Side-chain changes in a nanobody designed against RPB4

The starting design was a 125-residue nanobody, modelled with all three complementarity-determining regions (CDRs) resting on the helices and loops of RPB4 from Hepatospora eriocheir. Every structure and effect on binding described here came from computation, not experiment.

Target sequence: MFELGEENRKASIPEVYHIMNEIKDRYQYNNSNRAIVFRETFEYVRELNQIENSKDLENLKKLLKEEFYLKGDDISSLLSLFPSTVVEVRALIPTLKYIDDEIIKQFLNQMKKIKK

Starting nanobody: EVQLVESGGGLVQPGGSLRLSCAASGFTFSGGYSAWFRQAPGKEREGVSGIRTLIGTTYYADSVKGRFTISSDNAKNTVYLQMNSLRPEDTAVYYCAREPPEGGYKYWEKAEYYWGKGTLVTVSS

Modelled complex:
Amino acid sequence: MFELGEENRKASIPEVYHIMNEIKDRYQYNNSNRAIVFRETFEYVRELNQIENSKDLENLKKLLKEEFYLKGDDISSLLSLFPSTVVEVRALIPTLKYIDDEIIKQFLNQMKKIKK
Amino acid sequence: EVQLVESGGGLVQPGGSLRLSCAASGFTFSGGYSAWFRQAPGKEREGVSGIRTLIGTTYYADSVKGRFTISSDNAKNTVYLQMNSLRPEDTAVYYCAREPPEGGYKYWEKAEYYWGKGTLVTVSS
């Protein structure tokens, strides 16, 4: 059961990773198809995840929302795609295309601080 | 309705100092970007300094680094620009700009700031 607080937004890769990490022991020794799919999905999400510490994830989400006023789906896209340049942000997240370069640089710098 | 009111402009001699204030009213802040811009006669408006009001990170144009200091008092919804060692080329109308908390960016336009009406700074003998 996943709830994201803001309602009506897609979960990011790090959010899925940390939720699955909390419940992974339920699927550790089970050979059902459901358990096999869980473990394969978890390994995929682990490989893509850029935020190791769940506290850092929550702090970054709060910062992107409260300091930068980013919308929930844009936050999810940023956390999942984890772009490193202004060009990447604009190419990958069209809803941020018109954001001033200096603003994009500012939140990218905050994201860089917590990248694993 | 959100309003930004600049104050503290005036006439000052070269080498002097002024402190500009930008008071925001009409909503309660919970963060966001505040900036000072300036426009000299016949020139385009240019960025001077900015501040991220929750985390305190500051930004300065190269032309003002070491001379200007931006700060915020979130309890008063006010941002300050301390201008020291003023030069004649600092003469301009100074505008306060603030990122609005709702609809603070528009995806098809450059960031839409709330703007003040400006305060004139004249640096002259």
């Amino acid at each position: 059961m996943f709830e994201l607080g803001e309602e009506n937004r897609k979960a990011s890769i790090p959010e899925v990773y940390h939720i699955m990490n909390e419940i992974k022991d339920r699927y550790q020794y089970n050979n059902s198809n459901r358990a096999i799919v869980f473990r394969e999905t978890f390994e995929y999400v682990r490989e893509l995840n850029q935020i190791e510490n769940s506290k850092d994830l929550e702090n970054l989400k709060k910062l992107l929302k409260e300091e930068f006023y980013l919308k929930g789906d844009d936050i999810s896209s940023l956390l999942s795609l984890f772009p490193s340049t202004v060009v990447e942000v604009r190419a990958l997240i069209p809803t941020l295309k018109y954001i001033d370069d200096e603003i994009i640089k500012q939140f990218l710098n905050q994201m860089k601080k917590i990248k694993k | 309705e959100v309003q930004l009111v600049e104050s503290g402009g005036g006439l000052v001699q070269p080498g002097g100092s002024l402190r500009l204030s930008c008071a925001a009213s009409g909503f309660t802040f919970s963060g966001g970007y505040s900036a000072w811009f300036r426009q000299a006669p016949g020139k385009e408006r240019e960025g001077v300094s900015g501040i991220r009001t929750l985390i305190g990170t500051t930004y300065y144009a190269d032309s003002v680094k070491g001379r200007f200091t931006i700060s915020s008092d979130n309890a008063k919804n006010t941002v300050y620009l301390q201008m020291n060692s003023l030069r004649p080329e600092d003469t301009a109308v100074y505008y306060c700009a603030r990122e609005p908390p709702e609809g603070g960016y528009k995806y098809w336009e450059k960031a839409e700031y709330y703007w003040g009406k400006g305060t004139l700074v004249t640096v002259s003998s």

Residues were numbered sequentially along each chain, without an antibody scheme. The CDR1 and CDR2 backbones hydrogen-bonded to target Glu67, which also formed a salt bridge with binder Arg52. In CDR3, Glu99 and Pro101 lay against target Tyr69, while Tyr105 reached target Leu70, Lys71, Asp74, Leu96 and Ile99. Each candidate was made from, and compared with, the best design so far, the incumbent.

The first candidate changed binder Ile55 to Val, Pro100 to Val, Pro101 to Ala and Tyr105 to Arg, and its predicted interaction was weakened. It could not be placed reliably. Ile55 had touched target Leu63 and Gln110, and Tyr105 had supplied both a ring and hydrogen bonds, but no single change could be blamed.

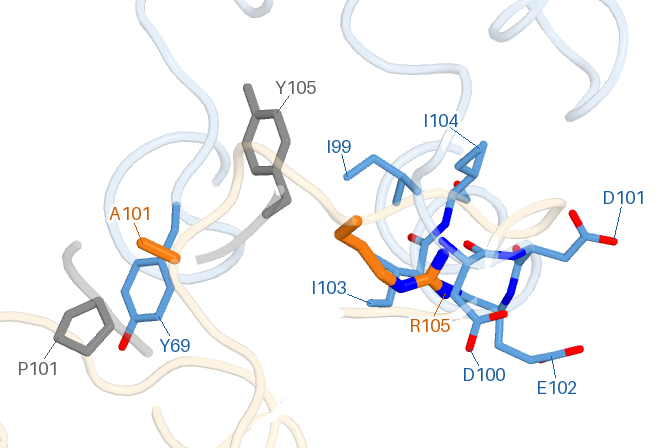
Tyr105 to Arg and Pro101 to Ala, overlaid on the earlier pose near target Tyr69 and Ile99 to Ile104, with old side chains gray, new ones orange and target residues blue. Only one of the repeated predictions is pictured each time, with dashes for its possible hydrogen bonds; the text follows the consensus of the predictions, so the two can differ.

Changing Glu99 to Leu in CDR3 weakened the modelled interaction. Glutamate had rested against target Tyr69, and although leucine can suit an aromatic neighbour, no dependable pose emerged to explain the loss.

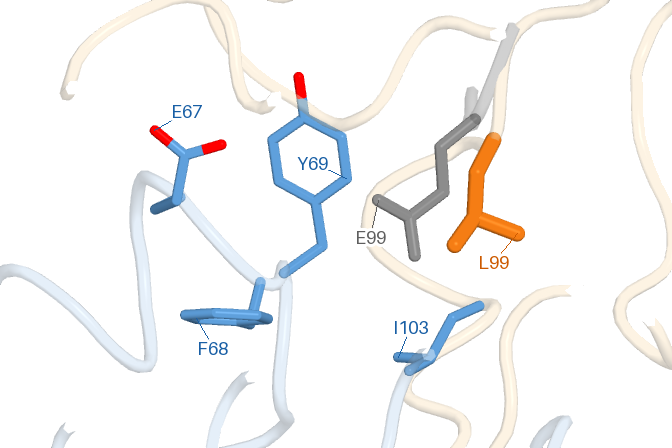
Glu99 to Leu, overlaid on the earlier pose near target Glu67, Phe68, Tyr69 and Ile103.

What Arg98 to Ile did to predicted binding was reduce it. This CDR3 arginine had only grazed target Tyr69 and the variant's placement was uncertain, so the contacts offered no explanation.

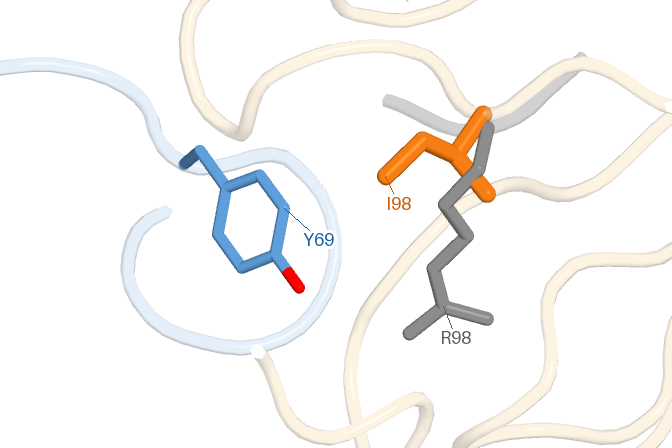
Arg98 to Ile, overlaid on the earlier pose beside target Tyr69.

In the Tyr33 to Phe candidate, the computed interaction was roughly preserved. The CDR1 tyrosine had leaned on target Gln106. Its hydroxyl may have been dispensable, although an unreliable pose left that in doubt.

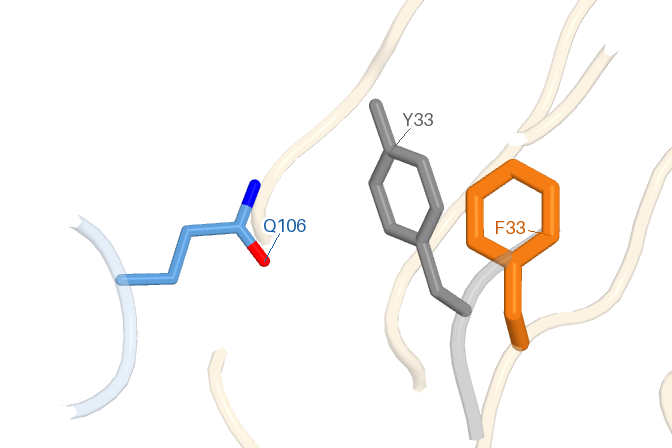
Tyr33 to Phe beside target Gln106.

Together, binder Leu54 to Asn, Tyr59 to Phe, Pro100 to Asp and Lys110 to Ala weakened the predicted interaction. Leu54 had covered target Glu66 and Glu67, and Tyr59 had met target Gln106. Lost nonpolar surface or added negative charge might have mattered, but without a trustworthy pose neither could be singled out.

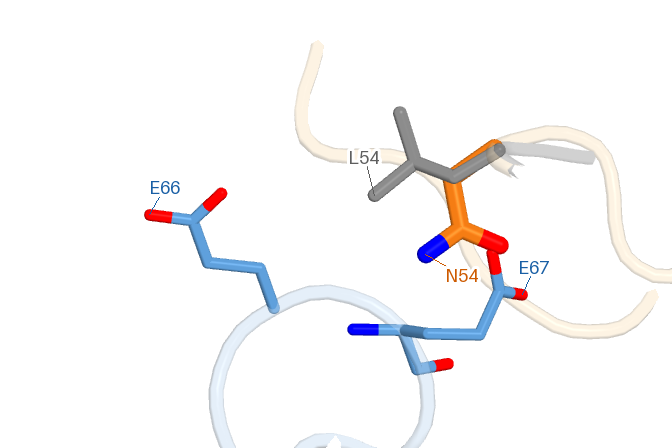
Leu54 to Asn, overlaid on the earlier pose beside target Glu66 and Glu67.

Changing Arg52 to Met in CDR2 greatly improved predicted binding, and this candidate became the incumbent. Arginine had touched target Phe68 and hydrogen-bonded to Glu67 and Gln106. Methionine gave up those bonds and the salt bridge, and settled against Phe68 and Gln106. The pose shifted, with binder Ser30 now bonding to target Glu66 and binder Leu54 reaching target Leu63, while binder Tyr59 left target Gln106. A flexible, uncharged chain probably suited the aromatic surface better than a charge that was costly to strip of water.

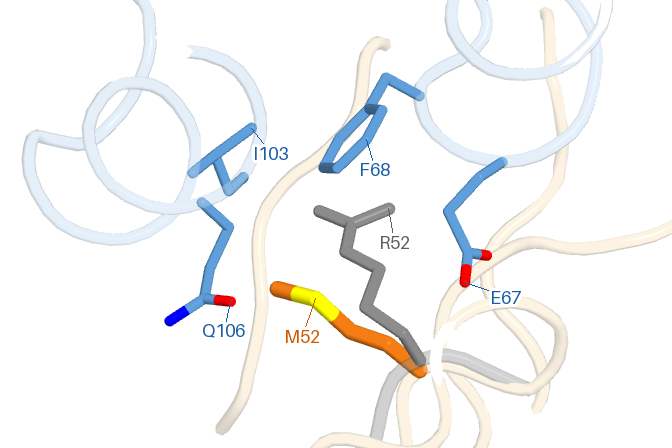
Arg52 to Met among target Glu67, Phe68, Ile103 and Gln106.

With binder Ser30 to Asp, Gly32 to Asn, Leu54 to Ser and Glu99 to Asp, the modelled interaction was greatly weakened. No credible pose was found. Aspartate may have been repelled by target Glu66, serine's former partner, and the small Ser54 could hardly have covered target Leu63 as leucine had, but these effects were not separable.

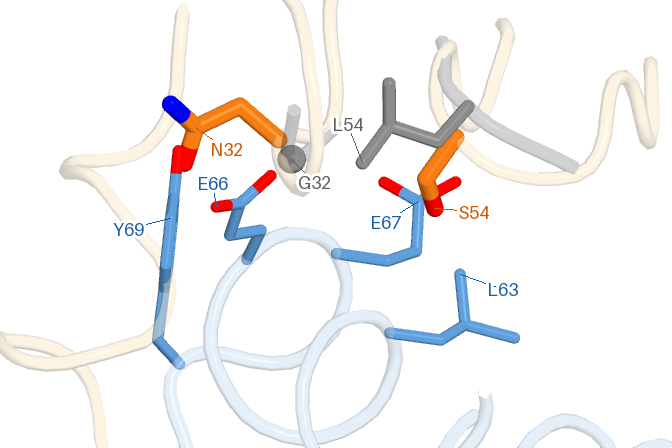
Leu54 to Ser and Gly32 to Asn, overlaid on the earlier pose near target Leu63, Glu66, Glu67 and Tyr69.

In CDR3, the combination of Glu99 to Gln, Gly104 to Ala, Lys106 to Asn and Lys110 to Asn strengthened the predicted interaction, and all four were carried forward. Gln99 and Ala104 both lay against target Tyr69, where their predecessors had made little or no contact. Asn106 brushed target Tyr98, and Asn110 stayed clear. Binder Tyr105 moved from target Phe68 and Ile103 back to Leu70 and Lys71. The loop may have been better seated, though the credit belonged to the group.

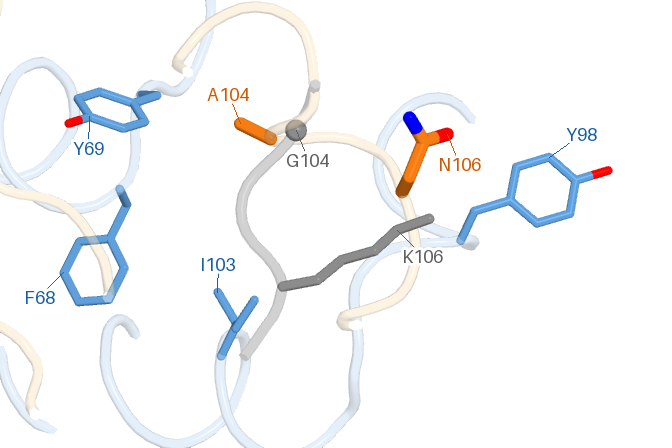
Gly104 to Ala and Lys106 to Asn near target Phe68, Tyr69, Tyr98 and Ile103.

Binder Pro100 to Ile did essentially nothing to computed binding, and the incumbent stayed. Both residues merely skimmed target Tyr69, so the larger nonpolar side chain apparently found nothing to fill.

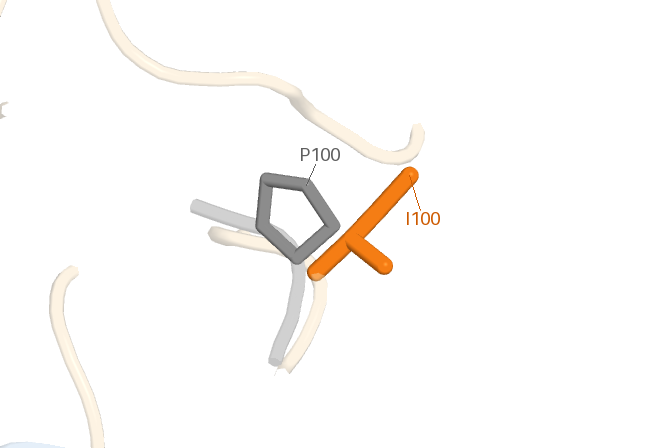
Pro100 to Ile, with no target residue near enough to draw.

In the Pro101 to Asp candidate, the predicted interaction was weakened. The binder's proline had sat against target Tyr69, whereas aspartate scarcely reached it, and binder Ala104 also left that ring for target Ile99. A charged group was plausibly a poor substitute for proline's rigid, nonpolar surface.

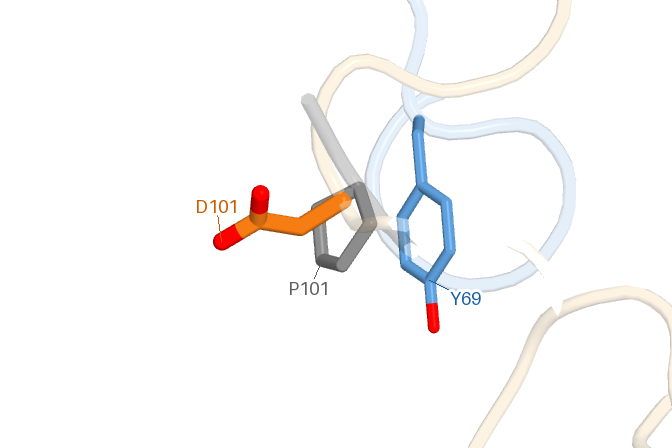
Pro101 to Asp beside target Tyr69.

Changing binder Pro100 to Thr strengthened the modelled interaction and gave a new incumbent. Like proline, threonine hardly met target Tyr69. The gains lay in CDR1, where Phe29 came against target Glu66 and the backbones of Ser30 and Gly31 bonded to it, while binder Gly32 lost a backbone bond to target Glu67. The effect seemed indirect and, since isoleucine had not helped, was probably more than the removal of proline.

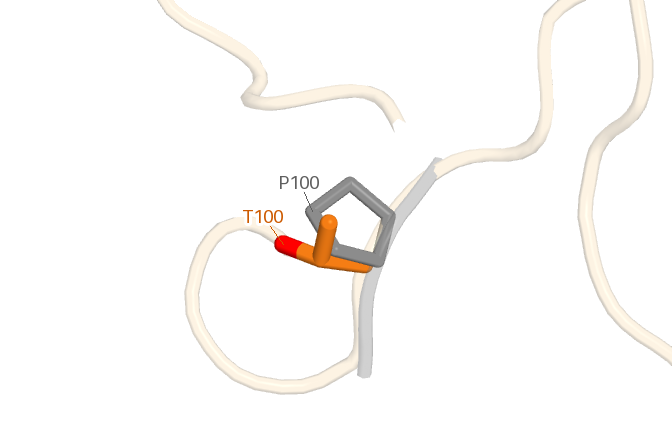
Pro100 to Thr, with no target residue near enough to draw.

Returning binder Met52 to Arg sharply reduced predicted binding. Methionine had by then been touching target Phe68, Ile103 and Gln106. Arginine bonded to Gln106 and the Glu67 backbone but missed Ile103, and binder Ile55 and Thr57 lost contacts with target Gln106. This supported the inference that nonpolar fit outweighed hydrogen bonding here.

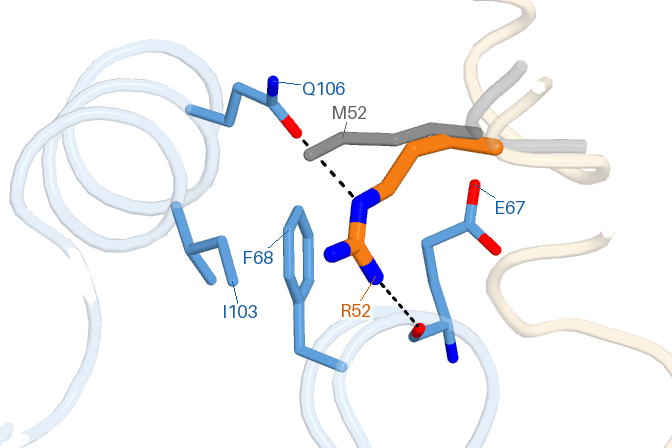
Met52 to Arg among target Glu67, Phe68, Ile103 and Gln106.

In the Phe29 to Leu candidate, the computed interaction was weakened. The CDR1 ring had spanned target Lys65, Glu66 and Tyr69, whereas leucine kept no lasting contact. Bonds from binder Ser30 and Gly31 to target Glu66 also vanished, despite gains at Glu67, suggesting that the ring had held this stretch in place.

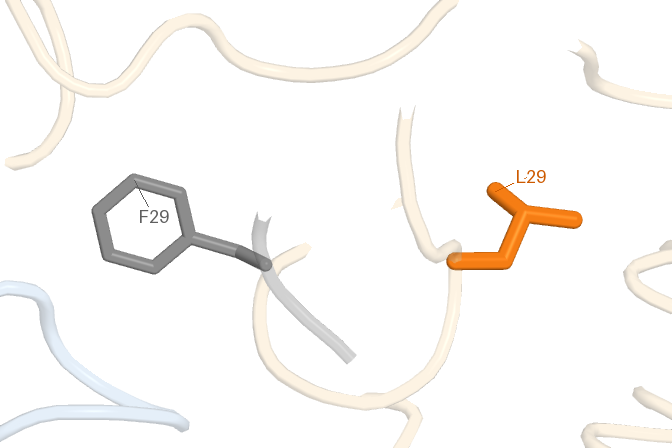
Phe29 to Leu, with the old binder overlaid on the new pose and no target residue near enough to draw.

Changing Tyr105 to His in CDR3 greatly weakened the predicted interaction. Tyrosine had nestled among target Leu70, Lys71, Asp74, Thr95, Leu96 and Ile99, hydrogen-bonding to Asp74 and the Lys71 backbone. Histidine retained only Ile99, and several CDR1 contacts with target Glu66 disappeared. The shorter, more polar ring probably could neither fill the site nor reach those bonding partners.

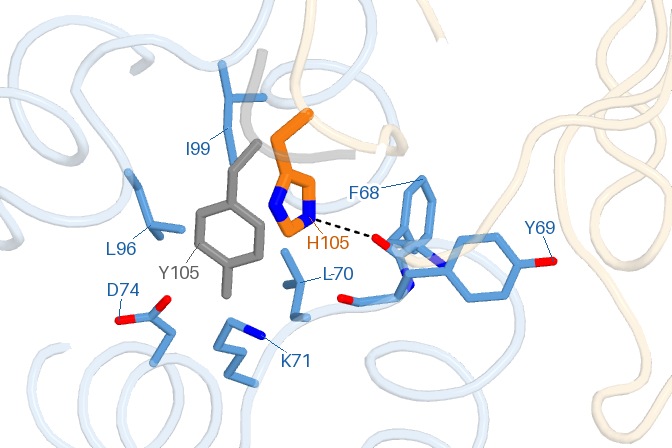
Tyr105 to His near target Phe68, Tyr69, Leu70, Lys71, Asp74, Leu96 and Ile99.

Binder Gly32 to Asn, Ile55 to Trp, Gln99 to Trp and Trp108 to Val together cut predicted binding sharply. The candidate had no reliable placement. Tryptophan may have crowded the space that Ile55 had occupied by target Leu63, Gln106 and Gln110, or valine may have failed to replace Trp108 against target Asp100 and Ile103.

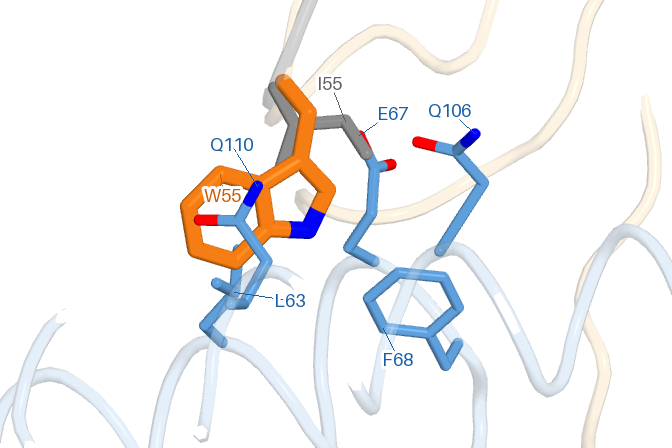
Ile55 to Trp, overlaid on the earlier pose near target Leu63, Glu67, Phe68, Gln106 and Gln110.

In the Thr57 to Asn candidate, the modelled interaction was weakened. Both CDR2 residues hydrogen-bonded to target Gln106, but only threonine also fitted against it, perhaps through its methyl-bearing branch. Binder Ile55 also lost target Gln106, and binder Tyr59 lost target Glu102.

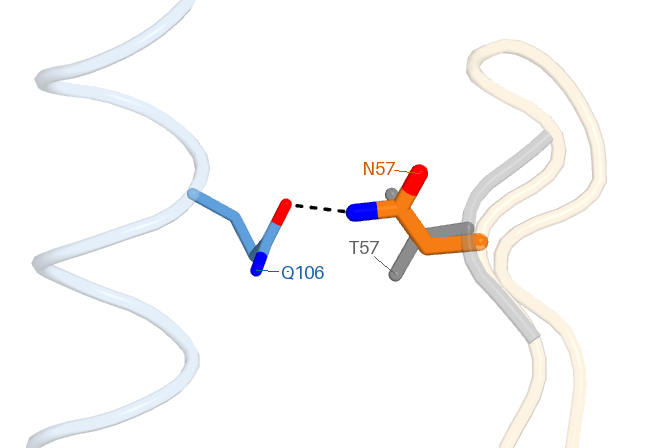
Thr57 to Asn beside target Gln106.

Combining binder Thr28 to Val, Gly32 to Pro, Leu54 to Phe and Arg98 to Leu greatly weakened the predicted interaction. No convincing pose resulted. Proline could have distorted the backbone that had bonded to target Glu67, and phenylalanine could have crowded target Leu63, but neither was tested alone.

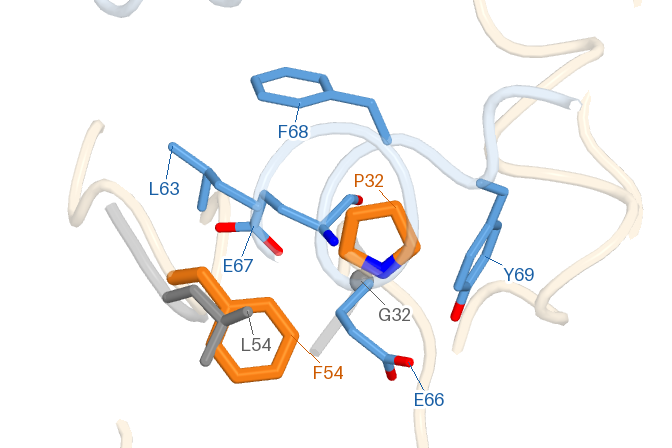
Leu54 to Phe and Gly32 to Pro, overlaid on the earlier pose near target Leu63, Glu66, Glu67, Phe68 and Tyr69.

The best design overall carried Arg52 to Met, Glu99 to Gln, Pro100 to Thr, Gly104 to Ala, Lys106 to Asn and Lys110 to Asn. It was predicted to bind far better than the starting design, with moderate confidence in the modelled interface.

Final nanobody: EVQLVESGGGLVQPGGSLRLSCAASGFTFSGGYSAWFRQAPGKEREGVSGIMTLIGTTYYADSVKGRFTISSDNAKNTVYLQMNSLRPEDTAVYYCARQTPEGAYNYWENAEYYWGKGTLVTVSS

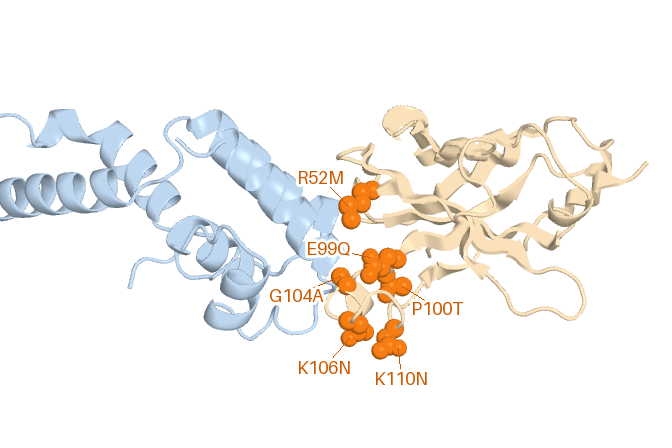
The final complex, with the target pale blue, the binder pale orange and side chains that differ from the start as orange spheres.

Overall, the predictions favored a flexible, nonpolar methionine at binder position 52, against target Phe68, Ile103 and Gln106, and a tyrosine at binder position 105, lying by target Leu70, Leu96 and Ile99 while bonding to Lys71 and Asp74. Around target Tyr69 they favored the binder's aromatic Phe29 and compact Pro101, with Ala104 supported only as part of a group. Threonine was preferred at binder position 57, against target Gln106, and at 100, seemingly for indirect reasons. Target Glu66 and Glu67 were engaged largely by backbone hydrogen bonds from CDR1 and CDR2. Binder Gly32, Leu54, Ile55 and Trp108 seemed worth keeping, though they were altered only in combinations. The predictions argued against charge at binder positions 52 and 101, smaller side chains at 29 and 105, asparagine at 57, and isoleucine at 98 or leucine at 99.